Designing a minibinder against a GCN5-related N-acetyltransferase

The target is a GCN5-related N-acetyltransferase from Gammaproteobacteria.

Target sequence: MLVTPSLKYEESFYRYVKELADEDPYPYPLTFDYSDFAHYVTLLKHYSEGKTLPDSLVPNTTFWLIENNEMVACSHLRHVLNDSLRFAGGHIGVGVRPSMRGKGYGRKILDLTLVKAYKMDISEVHVHCYESNLASRAMIESVGGQFDSSTYIESKNEKILRFIHSQ

Starting binder sequence: MTLFEEFVEKSKGLKGDKFVEVAREYFEKMKEANAPAEELIAFLEAAFVKEAEGIFGIPSELVKEIKERIEELKNQ

Co-folded model of the target and the binder:
Amino acid sequence: MLVTPSLKYEESFYRYVKELADEDPYPYPLTFDYSDFAHYVTLLKHYSEGKTLPDSLVPNTTFWLIENNEMVACSHLRHVLNDSLRFAGGHIGVGVRPSMRGKGYGRKILDLTLVKAYKMDISEVHVHCYESNLASRAMIESVGGQFDSSTYIESKNEKILRFIHSQ
Amino acid sequence: MTLFEEFVEKSKGLKGDKFVEVAREYFEKMKEANAPAEELIAFLEAAFVKEAEGIFGIPSELVKEIKERIEELKNQ
């Protein structure tokens, strides 16, 4: 079940982010200050309405994938692309709760988030991954993402692969 | 080691305002050193990747300033 953030899943959210302790959190909303969880949920709702955005953010929606009353994955849908997102990042970022990886939840949340993007009239959905991230590449291809371009990133010594998904 | 390479190393692990602070510092250093356009392009792309990874925000005015400097160098 794909939902927007709410207080209902607060304890599951804390279990999810606790599992990320040794990783850089991804997607981006998992990096925000959630010490006041009600404020955090309100902030994410405001961002989806294009309100109170920091200069560096575009209007964006956070989704949680709920399975058996647990948060198992998170997606981040940017409503438009700025220069940075067009270069790297695209419309959708996806993360899966570490203990829930390898179970198809990444594909599932990406599929469901693509449906949301099309309902918002995003006709070509950009999805990017690092070339070395074979899991993300396979996930994007499995939902019908079509290779568009790649670019070399000198600071990372790595390629970014850019895919486009259309209905 | 280039100023871009120094920036990449010094900015490792930084988030939010601290990253932006270092990025502004190195942009000023690159201007003072008259760093070539290709170095500034690599610098801008590194900043774009960090922003897109969701680790930090980079101000749109800083992006504009970097792009303007790149164009300035290409027209010299």

All structures and changes in binding described here are predictions, not measurements.

Relative to the starting binder, which is the first template, a variant with histidine in place of Phe48 probably binds far worse. Phe48, in the binder's third helix, rests against target Asp83, Ser84 and Phe87, and its backbone hydrogen-bonds to Ser84. With histidine, no reliable complex emerges, suggesting that this patch prefers a larger, less polar ring.

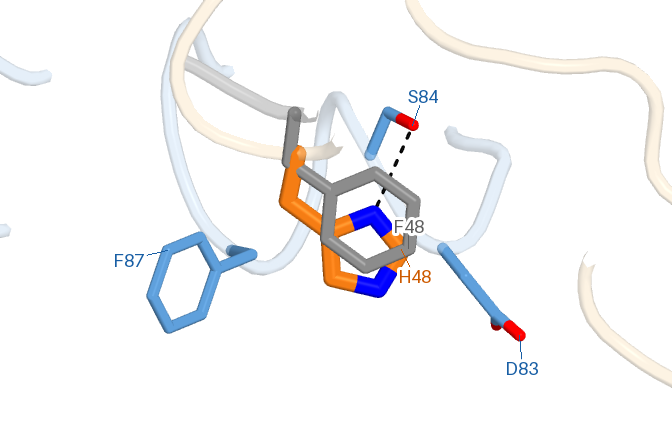
Histidine in place of Phe48 near target Asp83, Ser84 and Phe87, with the old side chain gray, the new one orange and target residues blue. The close-ups each come from a single predicted structure, whose polar contacts are dashed; the description keeps to bonds found in a majority of the models.

With asparagine in place of Ile55 and leucine in place of Phe56, predicted binding goes up. Both original loop residues only graze target Tyr28. Asn55 stays peripheral, while Leu56 settles against Tyr28 and makes a backbone hydrogen bond to it. That closer fit may help, though the two mutations cannot be separated. This variant becomes the template.

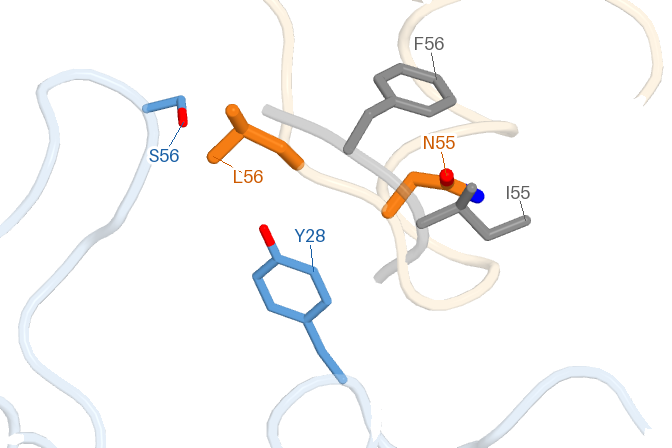
Asparagine in place of Ile55 and leucine in place of Phe56, with target Tyr28 and Ser56.

If isoleucine is put in place of Ala52, the binder is expected to bind better. Alanine, in the third helix, reaches only target Ala88. Isoleucine also reaches Gly89 and the strand residues His128, Cys129, Tyr130 and Ile160, apparently filling a pocket with nonpolar surface. Binder Glu51 trades its hydrogen bond to target Ser84 for a salt bridge with Arg78, and Leu56 loses its backbone bond. Ile52 joins the template.

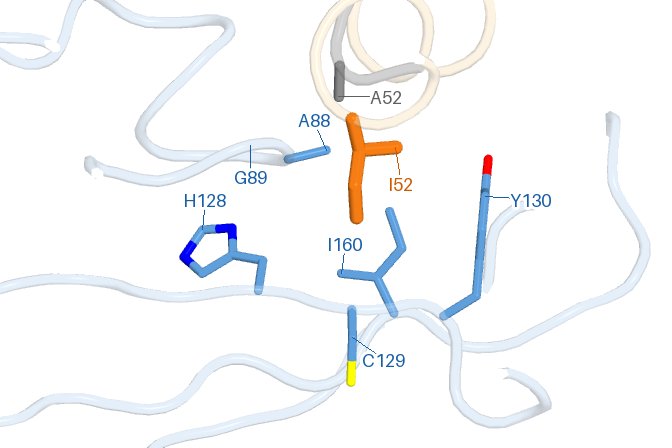
Isoleucine in place of Ala52, with target Ala88, Gly89, His128, Cys129, Tyr130 and Ile160.

A variant with phenylalanine in place of Gly54 and methionine in place of Leu56 is set against the template, and its predicted binding is far inferior. In the template's loop, Gly54 skims target Tyr26, Tyr28 and Thr31, and Leu56 lies against target Tyr28, Ser56 and Leu57. The variant has no dependable binding mode. A ring may not fit where glycine was, but methionine could also contribute.

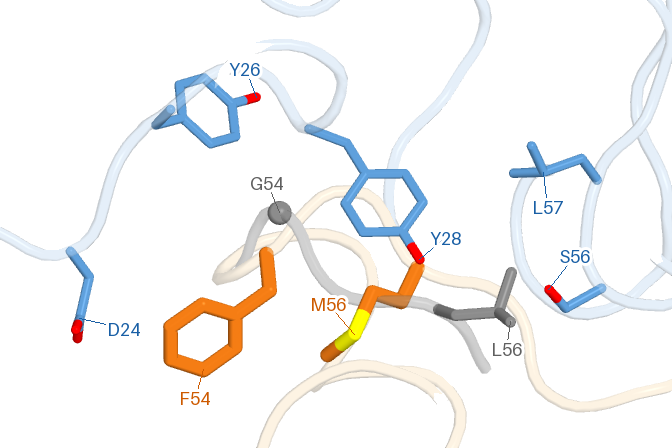
Phenylalanine in place of Gly54 and methionine in place of Leu56, near target Tyr26, Tyr28, Ser56 and Leu57.

Relative to the template, aspartate in place of Ile52 with glutamate in place of Gly57 probably binds far worse. The complex can no longer be modelled with confidence. Burying a carboxylate in the pocket that isoleucine fills would be costly, although losing the loop glycine, which brushes target Ser56, may matter too.

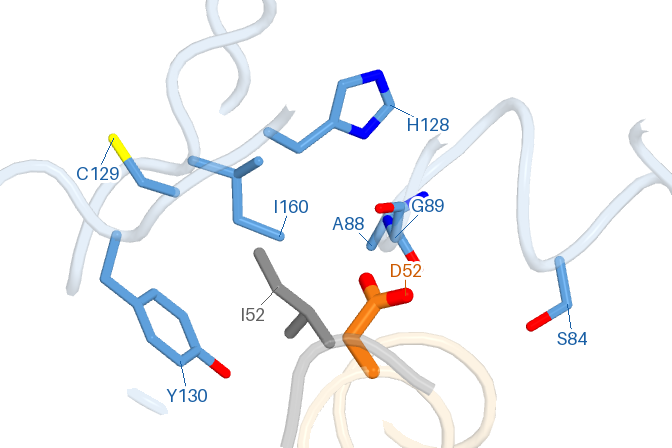
Aspartate in place of Ile52, overlaid on the template's pose, with target Ala88, His128, Tyr130 and Ile160.

With isoleucine in place of Phe48 and arginine in place of Glu51, predicted binding drops sharply. No convincing complex forms. The pair removes the ring beside target Phe87 and puts a positive charge where Glu51 paired with target Arg78, and either could be responsible.

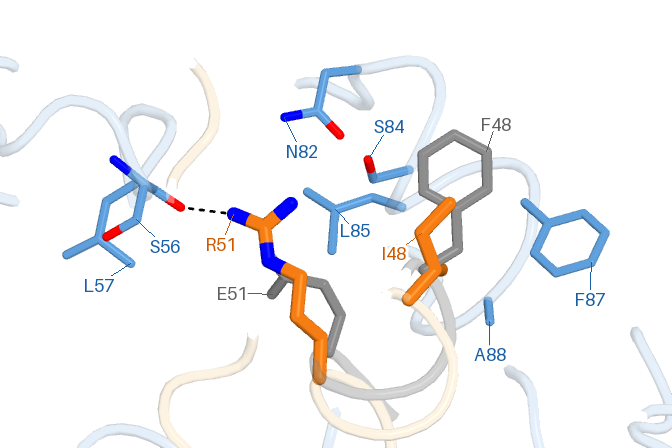
Isoleucine in place of Phe48 and arginine in place of Glu51, near target Ser84, Leu85 and Phe87.

If phenylalanine is put in place of Leu56 and aspartate in place of Ser60, the binder is expected to bind worse. Phe56 keeps contact with target Tyr28 and Ser56 but not Leu57. Ser60, in the fourth helix, hydrogen-bonds to target Asp55 through both backbone and side chain. Aspartate loses these bonds, plausibly because like charges repel.

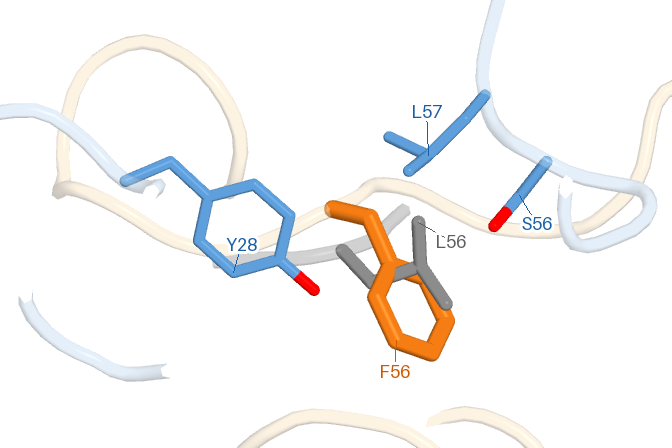
Phenylalanine in place of Leu56, with target Tyr28, Ser56 and Leu57.

The variant with valine in place of Ile58 is compared with the template, and its computed binding is inferior. Either loop residue only brushes target Ser56, and binder Leu56 even regains its backbone bond to target Tyr28. The contacts do not explain the decline.

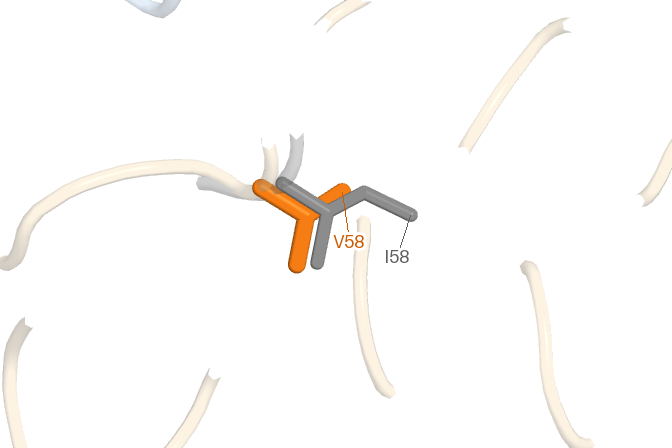
Valine in place of Ile58, with no target residue close enough to be drawn.

Relative to the template, isoleucine in place of Val8 with arginine in place of Ala46 probably binds far worse. Val8, in the first helix, sits against target Ser155, which Ala46 in the third helix only just reaches. The variant finds no reliable placement, perhaps because the larger side chains crowd this spot.

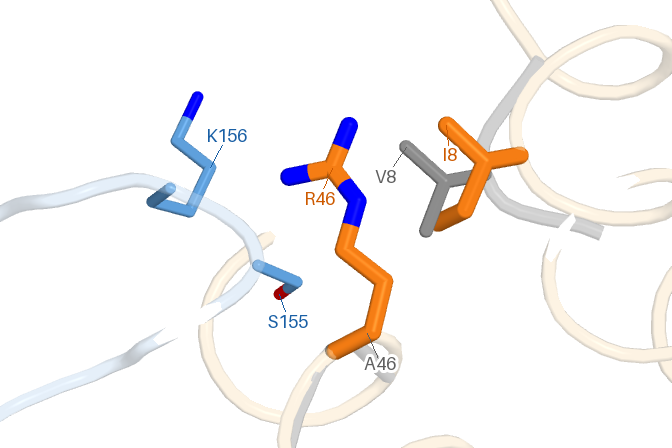
Isoleucine in place of Val8 and arginine in place of Ala46, near target Ser155 and Lys156.

With glutamine in place of Ile58 and tyrosine in place of Lys67, predicted binding falls steeply. The modelled complex is too uncertain to read. Tyrosine cannot supply the salt bridge that Lys67 makes from the fourth helix to target Asp83, but a polar residue at loop position 58 may share the blame.

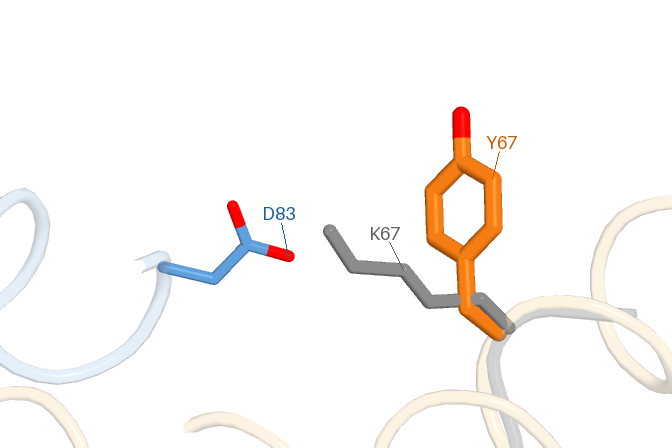
Tyrosine in place of Lys67, overlaid on the template's pose, with target Asp83.

If alanine is put in place of Ile52 and glycine in place of Asn55, the binder is expected to bind much worse. Ala52 retains only target Ala88, and binder Glu51 reverts from target Arg78 to Ser84. Gly55, like asparagine, hardly meets target Tyr28. The emptied pocket is the likelier cause, since this reverses the earlier isoleucine mutation.

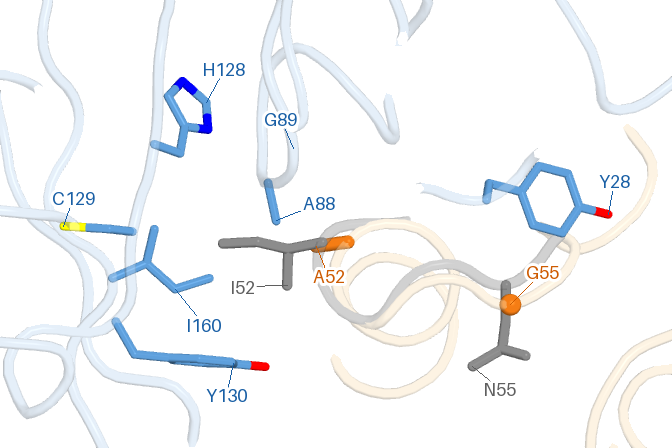
Alanine in place of Ile52 and glycine in place of Asn55, with target Tyr28, Ala88, His128 and Tyr130.

The variant with methionine in place of Glu53 is set against the template, and its predicted binding is far inferior. From the third helix, Glu53 leans on target Tyr130, hydrogen-bonds to it and forms a salt bridge with Lys156. Methionine gives no trustworthy complex, suggesting that the carboxylate's bonds help hold the binder in position.

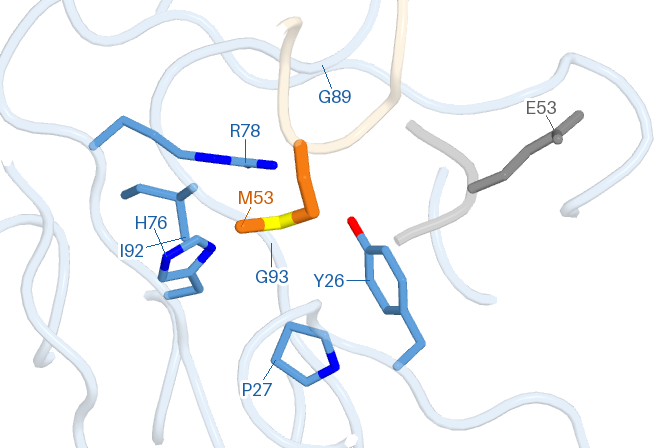
Methionine in place of Glu53, overlaid on the template's pose, with target Tyr26, Arg78 and Gly89.

Relative to the template, valine in place of Ile52 with tryptophan in place of Glu53 probably binds far worse. The binder shifts. Trp53 takes over the pocket and hydrogen-bonds to target Tyr130, while Val52 moves to target Tyr26 and Tyr28. The salt bridges to target Lys156 and Arg78 disappear, so filling the pocket seems insufficient by itself.

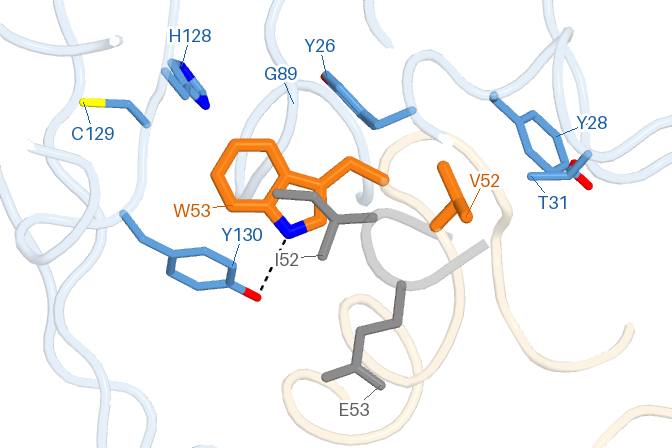
Valine in place of Ile52 and tryptophan in place of Glu53, with the old binder overlaid on the new pose, near target Tyr26, Tyr28, His128 and Tyr130.

With lysine in place of both Ala42 and Glu45, predicted binding goes up. Both sit in the third helix. Lys42 rests on target Glu154, which alanine scarcely reached. Lys45 keeps glutamate's contact with target Phe87 and adds packing on Ile153, a hydrogen bond to the Tyr152 backbone and a salt bridge with Glu154. Positive charge appears to suit this acidic spot, and both lysines enter the template.

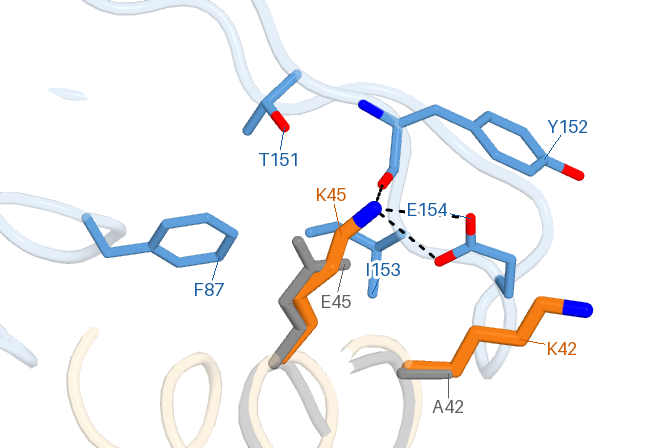
Lysine in place of Ala42 and Glu45, with target Phe87, Tyr152, Ile153 and Glu154.

If alanine is put in place of Phe48 and asparagine in place of Glu53, the binder is expected to bind much worse. No credible arrangement remains. The ring against target Phe87 and the charge facing target Lys156 go together, and earlier single mutations suggest that both matter.

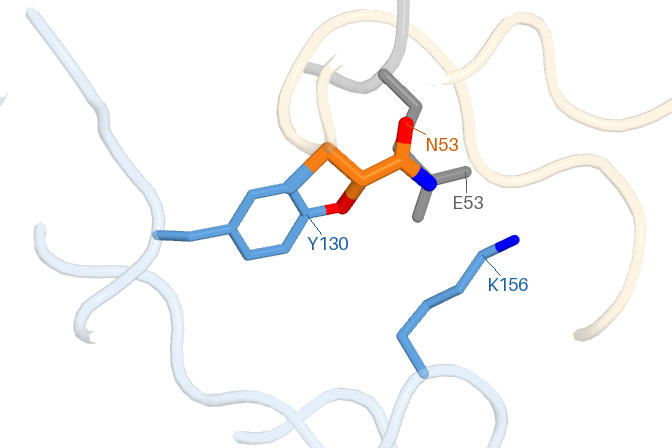
Asparagine in place of Glu53, with target Tyr130 and Lys156.

The variant with histidine in place of Leu56 and leucine in place of Pro59 is compared with the template, and its computed binding is inferior. His56 hydrogen-bonds to target Tyr28 and touches Pro54 and Leu57, while Leu59 loses proline's faint contact with target Asp55 and Ser56. Binder Phe48 loses its backbone bond and Glu51 its salt bridge, which may outweigh the gains in the loop.

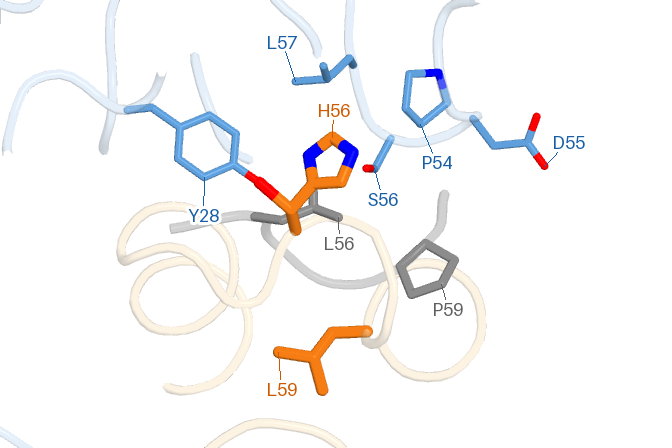
Histidine in place of Leu56 and leucine in place of Pro59, with target Tyr28, Pro54, Asp55, Ser56 and Leu57.

Relative to the template, methionine in place of Ile52 with threonine in place of Pro59 probably binds about the same. Met52 keeps the pocket contacts except target Gly89, and Thr59 stays marginal beside target Asp55. A flexible nonpolar chain seems acceptable in the pocket. Neither mutation is carried forward.

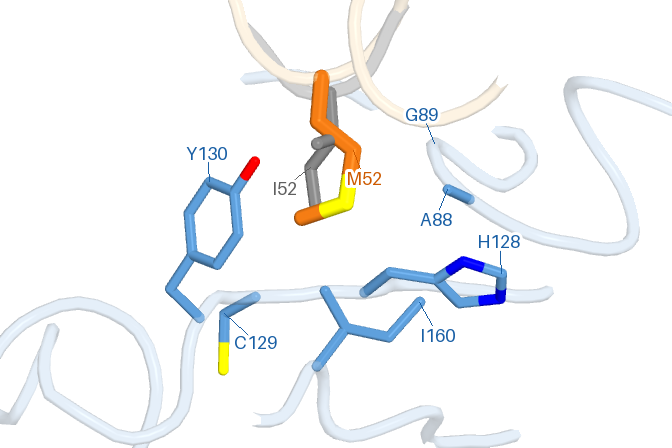
Methionine in place of Ile52, with target Ala88, Gly89, His128, Cys129, Tyr130 and Ile160.

With leucine in place of Lys45 and phenylalanine in place of Ile52, predicted binding drops sharply. Leu45 keeps only target Phe87, although binder Lys42 picks up a salt bridge to target Glu154. Phe52 meets the same pocket residues as isoleucine, but binder Glu51 parts from target Arg78 and Leu85. The missing lysine, the bulkier ring or both could be the cause.

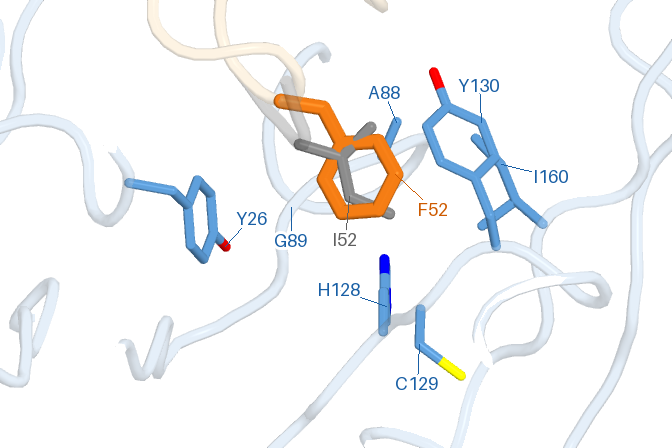
Phenylalanine in place of Ile52, with target Tyr26, Ala88, His128, Tyr130 and Ile160.

The best design overall carries Lys42, Lys45, Ile52, Asn55 and Leu56. Its interface is modelled with confidence, and it is predicted to bind far better than the starting binder.

Final binder sequence: MTLFEEFVEKSKGLKGDKFVEVAREYFEKMKEANAPAEELIKFLKAAFVKEIEGNLGIPSELVKEIKERIEELKNQ

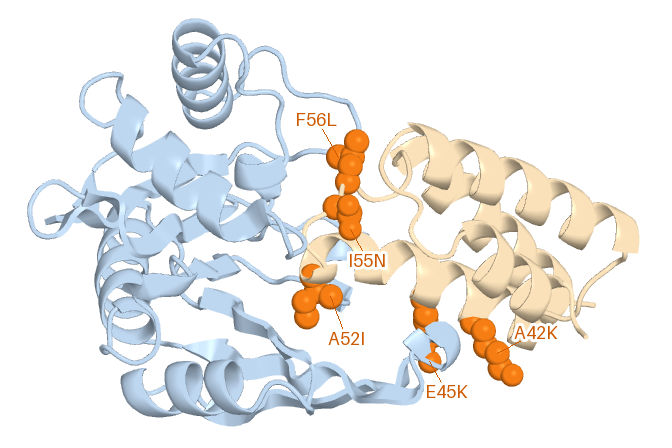
The final complex, with the target pale blue, the binder pale orange and side chains that differ from the start as orange spheres.

For this target, the predictions favor an interface built on the binder's third helix. Position 52 wants a medium-sized nonpolar side chain, isoleucine or possibly methionine, in the pocket between target Ala88 and Tyr130. Phenylalanine suits position 48, against target Phe87, and glutamate suits position 53, facing target Tyr130 and Lys156. Lysines at 42 and 45 are favored as a pair beside target Glu154, as are Asn55 and Leu56 near target Tyr28. On weaker evidence, the binder should keep Glu51, Ser60 and Lys67 opposite target Arg78, Asp55 and Asp83 respectively.

The predictions argue against leaving the pocket empty, replacing Phe48 or Glu53, and shortening Ile58 despite its slight contact. Paired mutations also suggest avoiding a charge in the pocket, like charges facing each other, and added bulk at binder positions 8, 46 and 54.